# Editing a nanobody against a DUF1476 domain-containing protein

The target is a DUF1476 domain-containing protein from Alphaproteobacteria.

Target sequence: MKHATASSTAPASGIDADPRDNVIAYRNMLAGLWASRLMQIPDDAIQSYVAAVHQADLGEPRCDGVVEKLFGDLNRCGVSISREEVRRKLCEFHSRAIMQTRETD

Starting nanobody, numbered sequentially: DVQLQASGGGSVQAGGSLRLSCVASQNIENFVLLGWYRQVPGSQRERVALILPGSIDYAGSVEGRFTISRDNAKNSIYLQMNNLKPEDSAVYYCRALNSGDYWGQGTQVTVSS

Structure prediction before any mutation:
Amino acid sequence: MKHATASSTAPASGIDADPRDNVIAYRNMLAGLWASRLMQIPDDAIQSYVAAVHQADLGEPRCDGVVEKLFGDLNRCGVSISREEVRRKLCEFHSRAIMQTRETD
Amino acid sequence: DVQLQASGGGSVQAGGSLRLSCVASQNIENFVLLGWYRQVPGSQRERVALILPGSIDYAGSVEGRFTISRDNAKNSIYLQMNNLKPEDSAVYYCRALNSGDYWGQGTQVTVSS
């Protein structure tokens, strides 16, 4: 796989190697905001919940961690929702994140 | 209606420890938020430590020194406060949220240098 020899920081480029990192972070933020509203998490705690969604994404392939977290949290808080609906919402947020983080042509 | 009874405050010298308790009048298993806030007179309440769905969150100023925990069997939430500093002096309020938003009456923590 050929990687950008972009810029000086190249090698460890793992830091900036994947421009989709910003997209995933934005997707997770949108998902966390959506779930927070459904669970009625107060404004002063929403950022904390969004941070927890980001943490759920770590160490899991793709978005499975986020799906399981949102599904579990929502149902435990009385918001009836299926895993498939959560996955569908994440796809929607991913598409929105792509549109909103697009910086160029 | 949920009532929250906070206790465990007191006076301690810097470097000391205190453990706050908050007992709820009903089961706390399904609450969306359980936690502790604090307030110094003239300021707004600030977040200290929260139990959120699937996670625990600490304010940066207390991370590593404070530990929040819960005991569902006793309908209780705790805040272990170690290495206390004068800046931690405040009235500490527990909070529990489900369909309603409930607060304890507060317990005073005073840390002298």

Every structure and every effect on binding described here is computed rather than measured.

## Step 1: Leu52 to Ile

The starting design is the first reference. Its CDR2 residue Leu52, which rests against target Ser48 and Tyr49, becomes Ile. The variant ranks lower and is dropped. It has no reliable pose, so contacts cannot explain the loss.

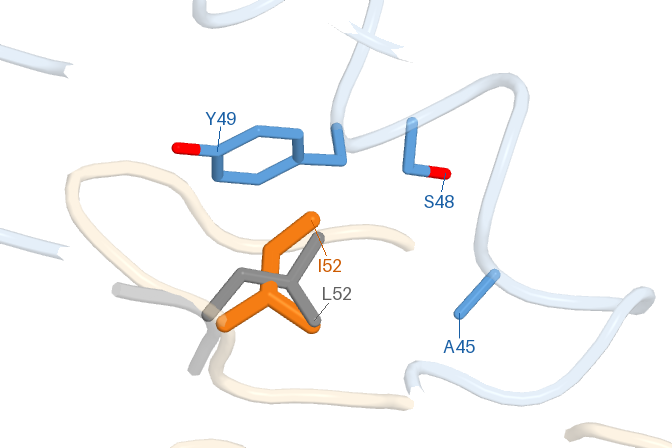
Leu52 to Ile, with the old side chain gray, the new one orange, and target Ala45, Ser48 and Tyr49 blue. Throughout, dashed lines are the polar contacts of just the one model drawn; a bond that most other predictions lack is treated as absent in the text.

## Step 2: Leu97 to Ile

In CDR3, Leu97 lies against target Pro42 and becomes Ile. This design ranks far higher and becomes the reference. Ile97 still meets Pro42, and binder Pro53 gains contact with target Ile41. The binder may sit a little differently, though that hardly explains so large a gain.

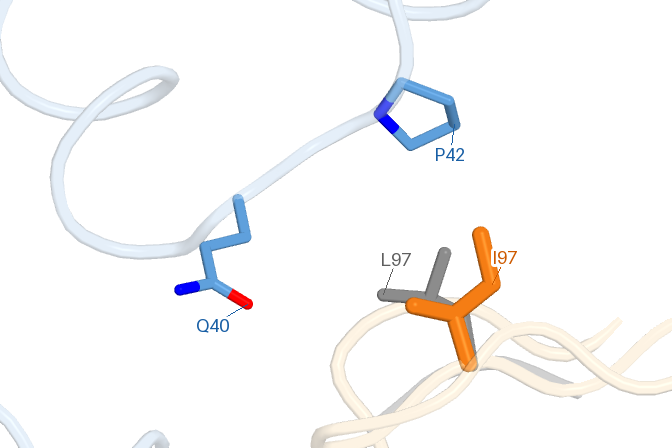
Leu97 to Ile beside target Gln40 and Pro42.

## Step 3: Gly54 to Val and Ile97 to Lys

Binder Gly54, which grazes target Lys69 and Asp73, becomes Val, while Ile97, on target Pro42, becomes Lys. The pair ranks far lower, with no dependable pose. A charge may suit the nonpolar proline ring poorly, but either edit could be responsible.

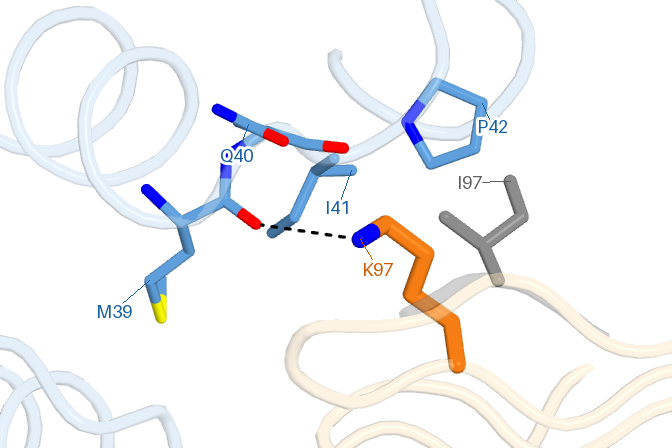
Ile97 to Lys beside target Met39, Gln40, Ile41 and Pro42.

## Step 4: Gly54 to Asp

Binder Gly54, at the fringe of target Lys69 and Asp73, becomes Asp. The rank is about unchanged, and the reference keeps Gly. Asp54 only brushes the same residues, forming no salt bridge with the lysine, and binder Pro53 loses target Ile41.

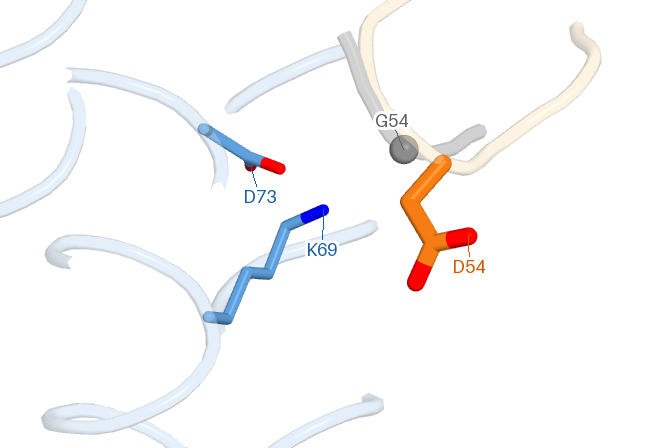
Gly54 to Asp near target Lys69 and Asp73.

## Step 5: Leu52 to Ile and Pro53 to Phe

Binder Leu52, on target Ser48 and Tyr49, becomes Ile, and Pro53 becomes Phe. The proline touches target Met39, Ile41, Tyr49, Asp73 and Cys77, with a backbone hydrogen bond to Lys69. The result ranks higher, and both edits enter the reference.

Phe53 keeps all those partners, and Ile52 adds target Ile41. Binder Ser55 gains target Ala52, while binder Val32 and Leu33 ease away from target Cys77 and Pro42, respectively. An aromatic ring plausibly fills this largely nonpolar patch better. Ile52 alone ranked lower earlier, but Phe53 is not introduced alone, so the gain belongs to the pair.

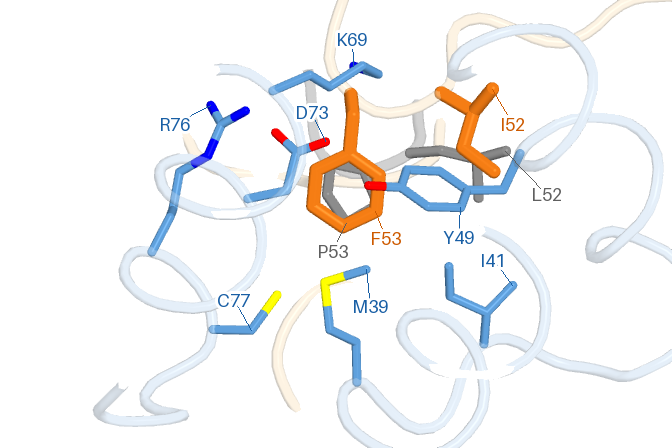
Pro53 to Phe and Leu52 to Ile among target Met39, Ile41, Tyr49, Asp73 and Cys77.

## Step 6: Ser55 to Ile and Asp101 to Phe

Binder Ser55, against target Ala52, becomes Ile, and Asp101, scarcely reaching target Pro42, becomes Phe. Together they rank far lower, and the binder's placement is uncertain. Both add nonpolar bulk that may not fit, but their effects cannot be separated.

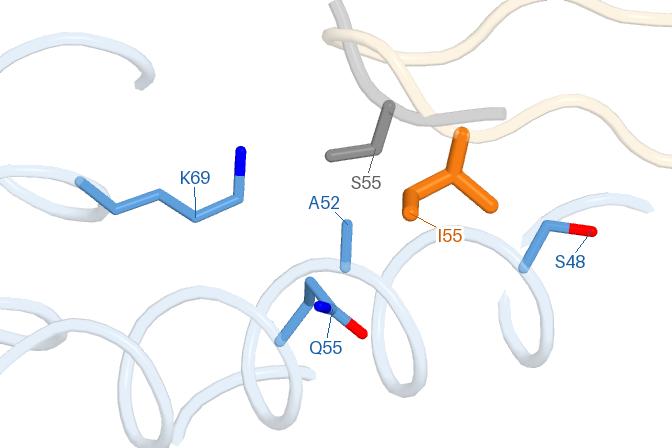
Ser55 to Ile near target Ser48, Ala52, Gln55 and Lys69.

## Step 7: Phe53 to His

His replaces binder Phe53, which sits among target Met39, Ile41, Tyr49, Asp73 and Cys77. This single edit ranks far lower. His53 gains a hydrogen bond to Asp73 but loses Ile41 and Cys77, suggesting that nonpolar packing is worth more here than an added polar bond.

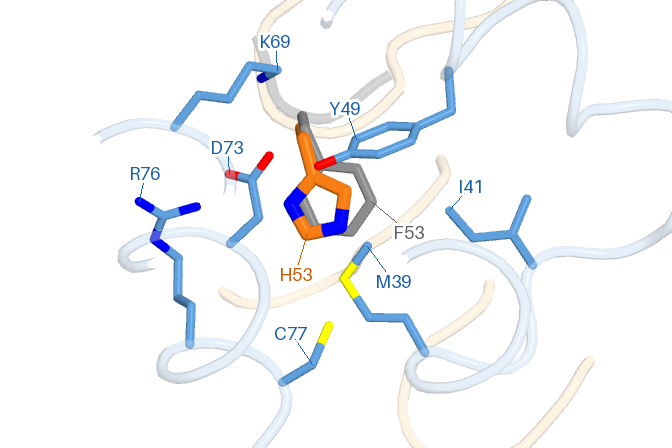
Phe53 to His among target Met39, Ile41, Tyr49, Asp73 and Cys77.

## Step 8: Leu33 to Met and Phe53 to Tyr

In CDR1, Leu33, which skims target Ala45, becomes Met. Binder Phe53, in the patch around target Tyr49 and Cys77, becomes Tyr. The combination ranks far lower. Met33 now presses on Ala45, while Tyr53 keeps every partner except Cys77. The hydroxyl may be awkward in this patch, although Met33 could also be the cause.

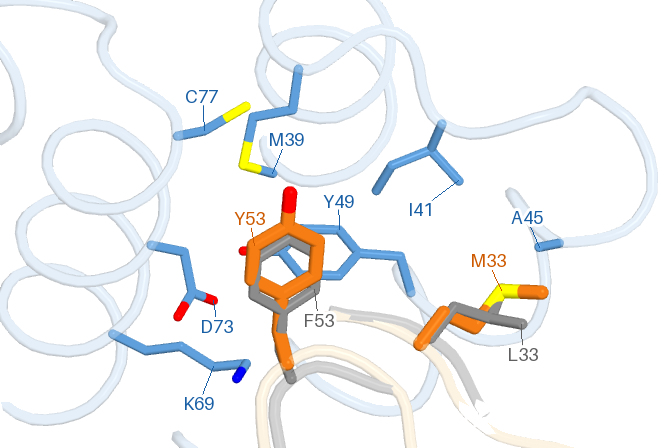
Phe53 to Tyr and Leu33 to Met with target Met39, Ile41, Ala45, Tyr49 and Cys77.

## Step 9: Phe53 to Leu and Arg95 to Met

Binder Phe53, in that same patch, becomes Leu. In CDR3, Arg95, which lies on target Pro42 and forms a salt bridge with target Asp44, becomes Met. The design ranks far lower and lacks a trustworthy pose. Losing the ring, the charge or both may be responsible.

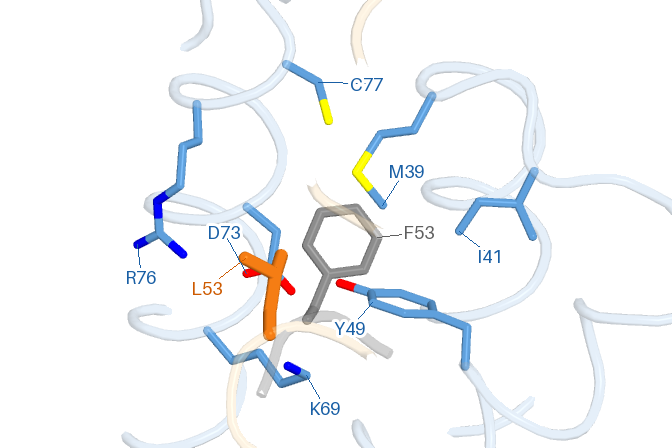
Phe53 to Leu among target Met39, Ile41, Tyr49 and Cys77.

## Step 10: Phe53 to Leu and Arg95 to Phe

Binder Phe53, against target Tyr49 and its neighbors, again becomes Leu, while Arg95, the partner of target Asp44, becomes Phe. This pair also ranks far lower, with no settled pose. Phe cannot form a salt bridge, but the shared Leu53 leaves the cause open.

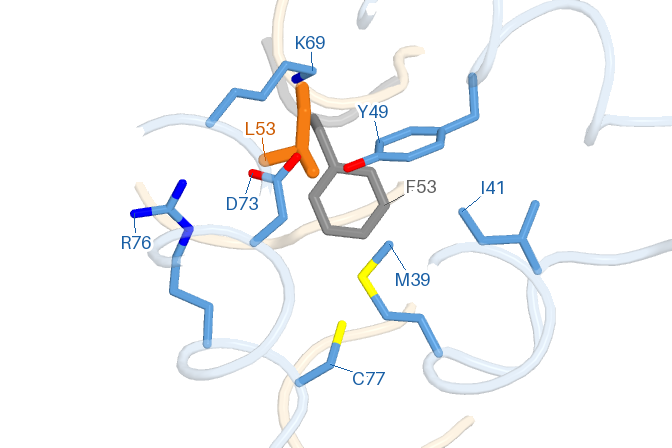
Phe53 to Leu with target Met39, Tyr49, Lys69 and Asp73.

## Step 11: Arg95 to Asn

Binder Arg95, in contact with target Pro42 and Asp44, becomes Asn. On its own, this edit ranks far lower. Asn95 makes no consistent contact with the target. The position probably needs arginine's reach and positive charge, and a short, neutral amide offers neither.

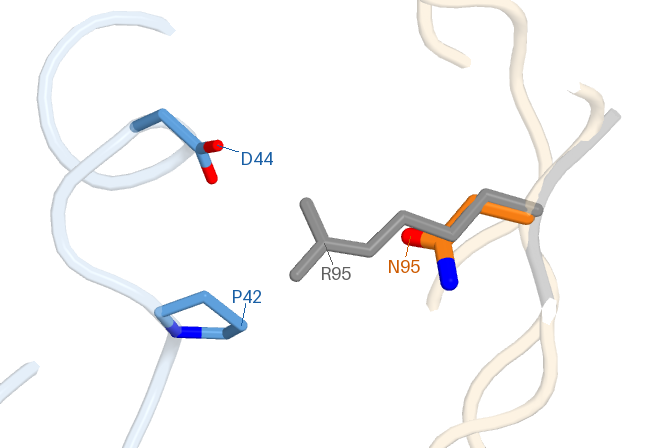
Arg95 to Asn near target Pro42 and Asp44.

## Step 12: Asp57 to Gln

In CDR2, Asp57, which touches and hydrogen-bonds to target Ser48, becomes Gln. The two designs rank about level, so Asp stays. Gln57 rests on target Ser48 and Ala51 and hydrogen-bonds to target Gln55 instead, apparently an even trade.

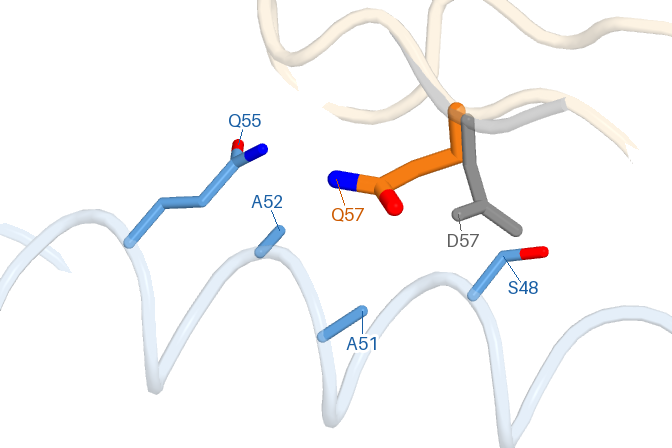
Asp57 to Gln beside target Ser48, Ala51, Ala52 and Gln55.

## Step 13: Leu50 to Trp and Arg95 to Ser

Binder Leu50, against target Ala45, becomes Trp, and Arg95, paired with target Asp44, becomes Ser. The variant ranks far lower and cannot be placed reliably. Losing the salt bridge could be enough, so the effect of the bulky Trp remains unknown.

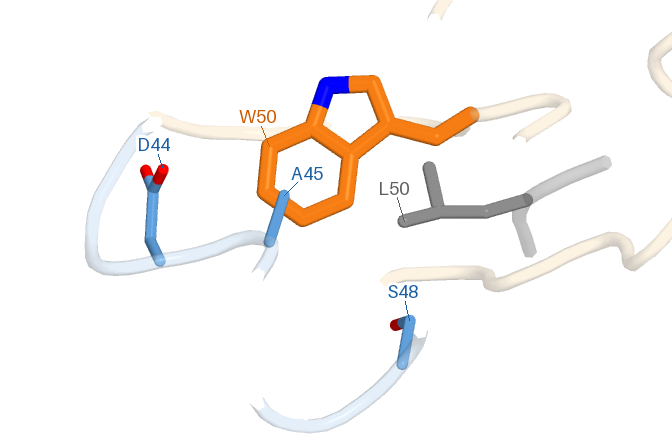
Leu50 to Trp near target Asp44, Ala45 and Ser48.

## Step 14: Leu50 to Gln and Ile97 to Pro

Gln replaces binder Leu50 on target Ala45, and Pro replaces binder Ile97 on target Pro42. The rank is far lower, and no clear pose emerges. Gln brings polarity to a nonpolar contact and Pro restricts the backbone, either of which might hurt.

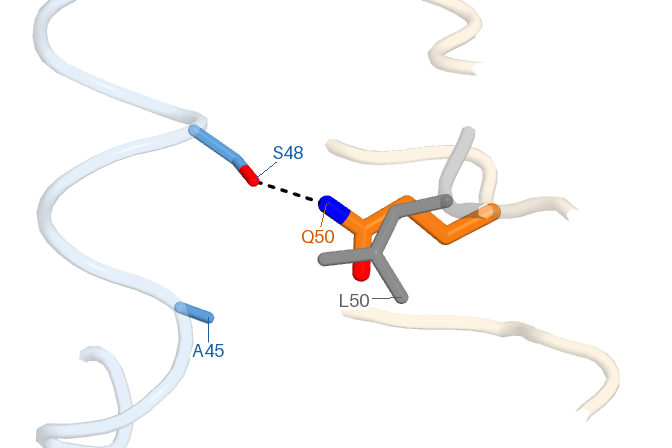
Leu50 to Gln near target Ala45 and Ser48.

## Step 15: Leu33 to Tyr

Binder Leu33, just within reach of target Ala45, becomes Tyr. The design ranks far lower. Tyr33 settles against Ala45, but binder Tyr37 and Asp57 lose their packing with target Asp44 and Ser48, respectively. The larger side chain may nudge the binder off this helix.

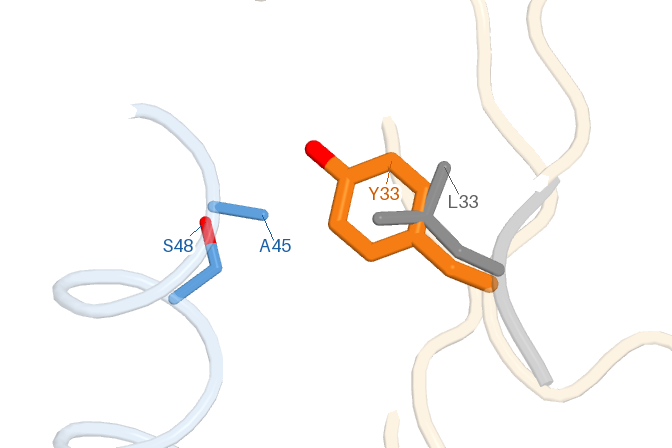
Leu33 to Tyr beside target Ala45 and Ser48.

## Step 16: Val32 to His and Leu33 to Lys

Binder Val32, lightly touching target Cys77, becomes His, and Leu33, near target Ala45, becomes Lys. These edits rank far lower, leaving the pose uncertain. Polar side chains may suit these nonpolar neighbors poorly, though neither edit is isolated.

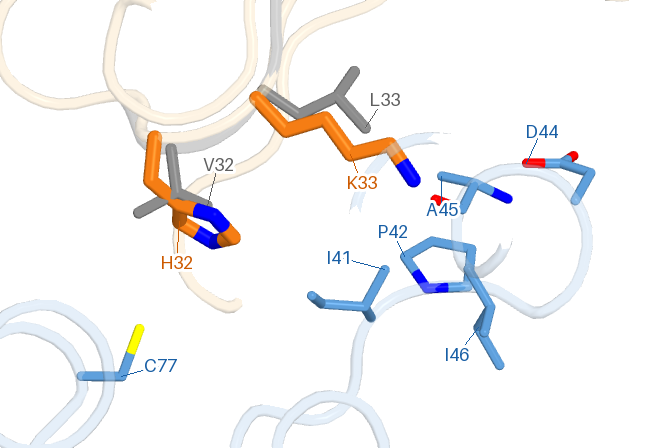
Val32 to His and Leu33 to Lys, laid onto the reference pose, near target Ile41, Pro42, Ala45 and Cys77.

## Step 17: Ile97 to Leu

Binder Ile97, on target Pro42, returns to Leu. The rank hardly moves, and the reference keeps Ile. Leu97 meets the same proline. The large advantage of Ile in step 2 therefore seems to depend on context, fading once Ile52 and Phe53 are present.

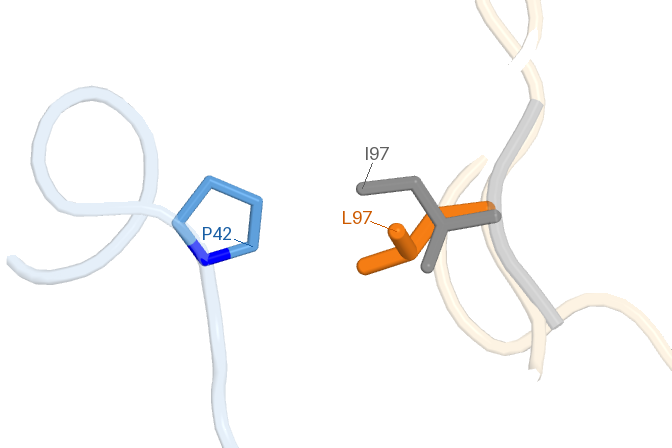
Ile97 to Leu beside target Pro42.

## Step 18: Leu33 to Phe and Ser55 to Asp

Binder Leu33, grazing target Ala45, becomes Phe, and Ser55, on target Ala52, becomes Asp. The pair ranks far lower.

Phe33 meets target Pro42 and Ala45, Asp55 adds a salt bridge to target Lys69, and binder Val32 regains target Cys77. However, binder Ile52 loses target Ser48, and Phe53 loses target Ile41 and its backbone bond to Lys69. The new contacts seem to come at the expense of more valuable ones.

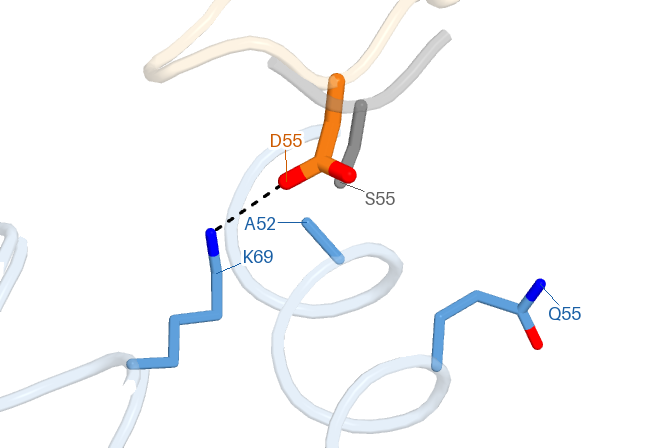
Ser55 to Asp near target Ala52, Gln55 and Lys69.

## The final design and what this target wants

The best design comes from step 5 and carries Leu52 to Ile, Pro53 to Phe and Leu97 to Ile. It ranks far higher than the start, with a confidently predicted interface.

Final sequence: DVQLQASGGGSVQAGGSLRLSCVASQNIENFVLLGWYRQVPGSQRERVALIIFGSIDYAGSVEGRFTISRDNAKNSIYLQMNNLKPEDSAVYYCRAINSGDYWGQGTQVTVSS

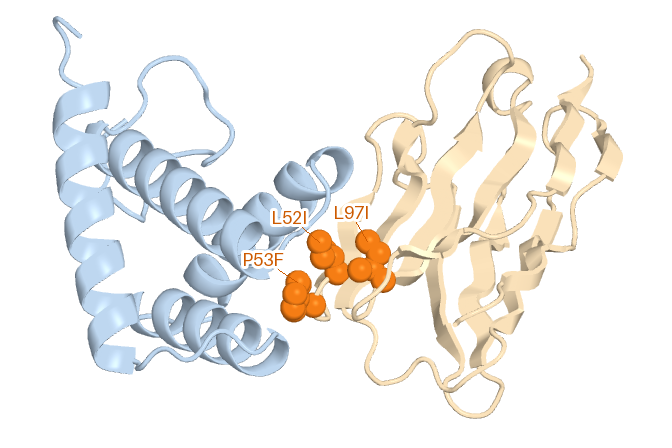
The final complex, with the target pale blue, the binder pale orange and the changed side chains as orange spheres.

The predictions favor two anchors. One is nonpolar: Phe at binder position 53, set among target Met39, Ile41, Tyr49, Asp73 and Cys77, with its backbone bonded to Lys69 and binder Ile52 alongside. The other is charged: binder Arg95 paired with target Asp44, which also takes a hydrogen bond from framework Tyr37.

Around them, the favored binder places Ile or Leu at 97 on target Pro42, Leu50 on target Ala45 and Ser55 on target Ala52. Binder position 57 accepts either Asp or Gln as a hydrogen-bonding partner for the helix.

The predictions disfavor His at binder position 53, Asn at 95 and Tyr at 33. Every other replacement of Phe53, Arg95 or Leu33 also ranks far lower, as do Lys and Pro at 97, although that evidence comes only from paired edits. Overall, they favor keeping the anchors and their surrounding packing intact over adding contacts at the edges.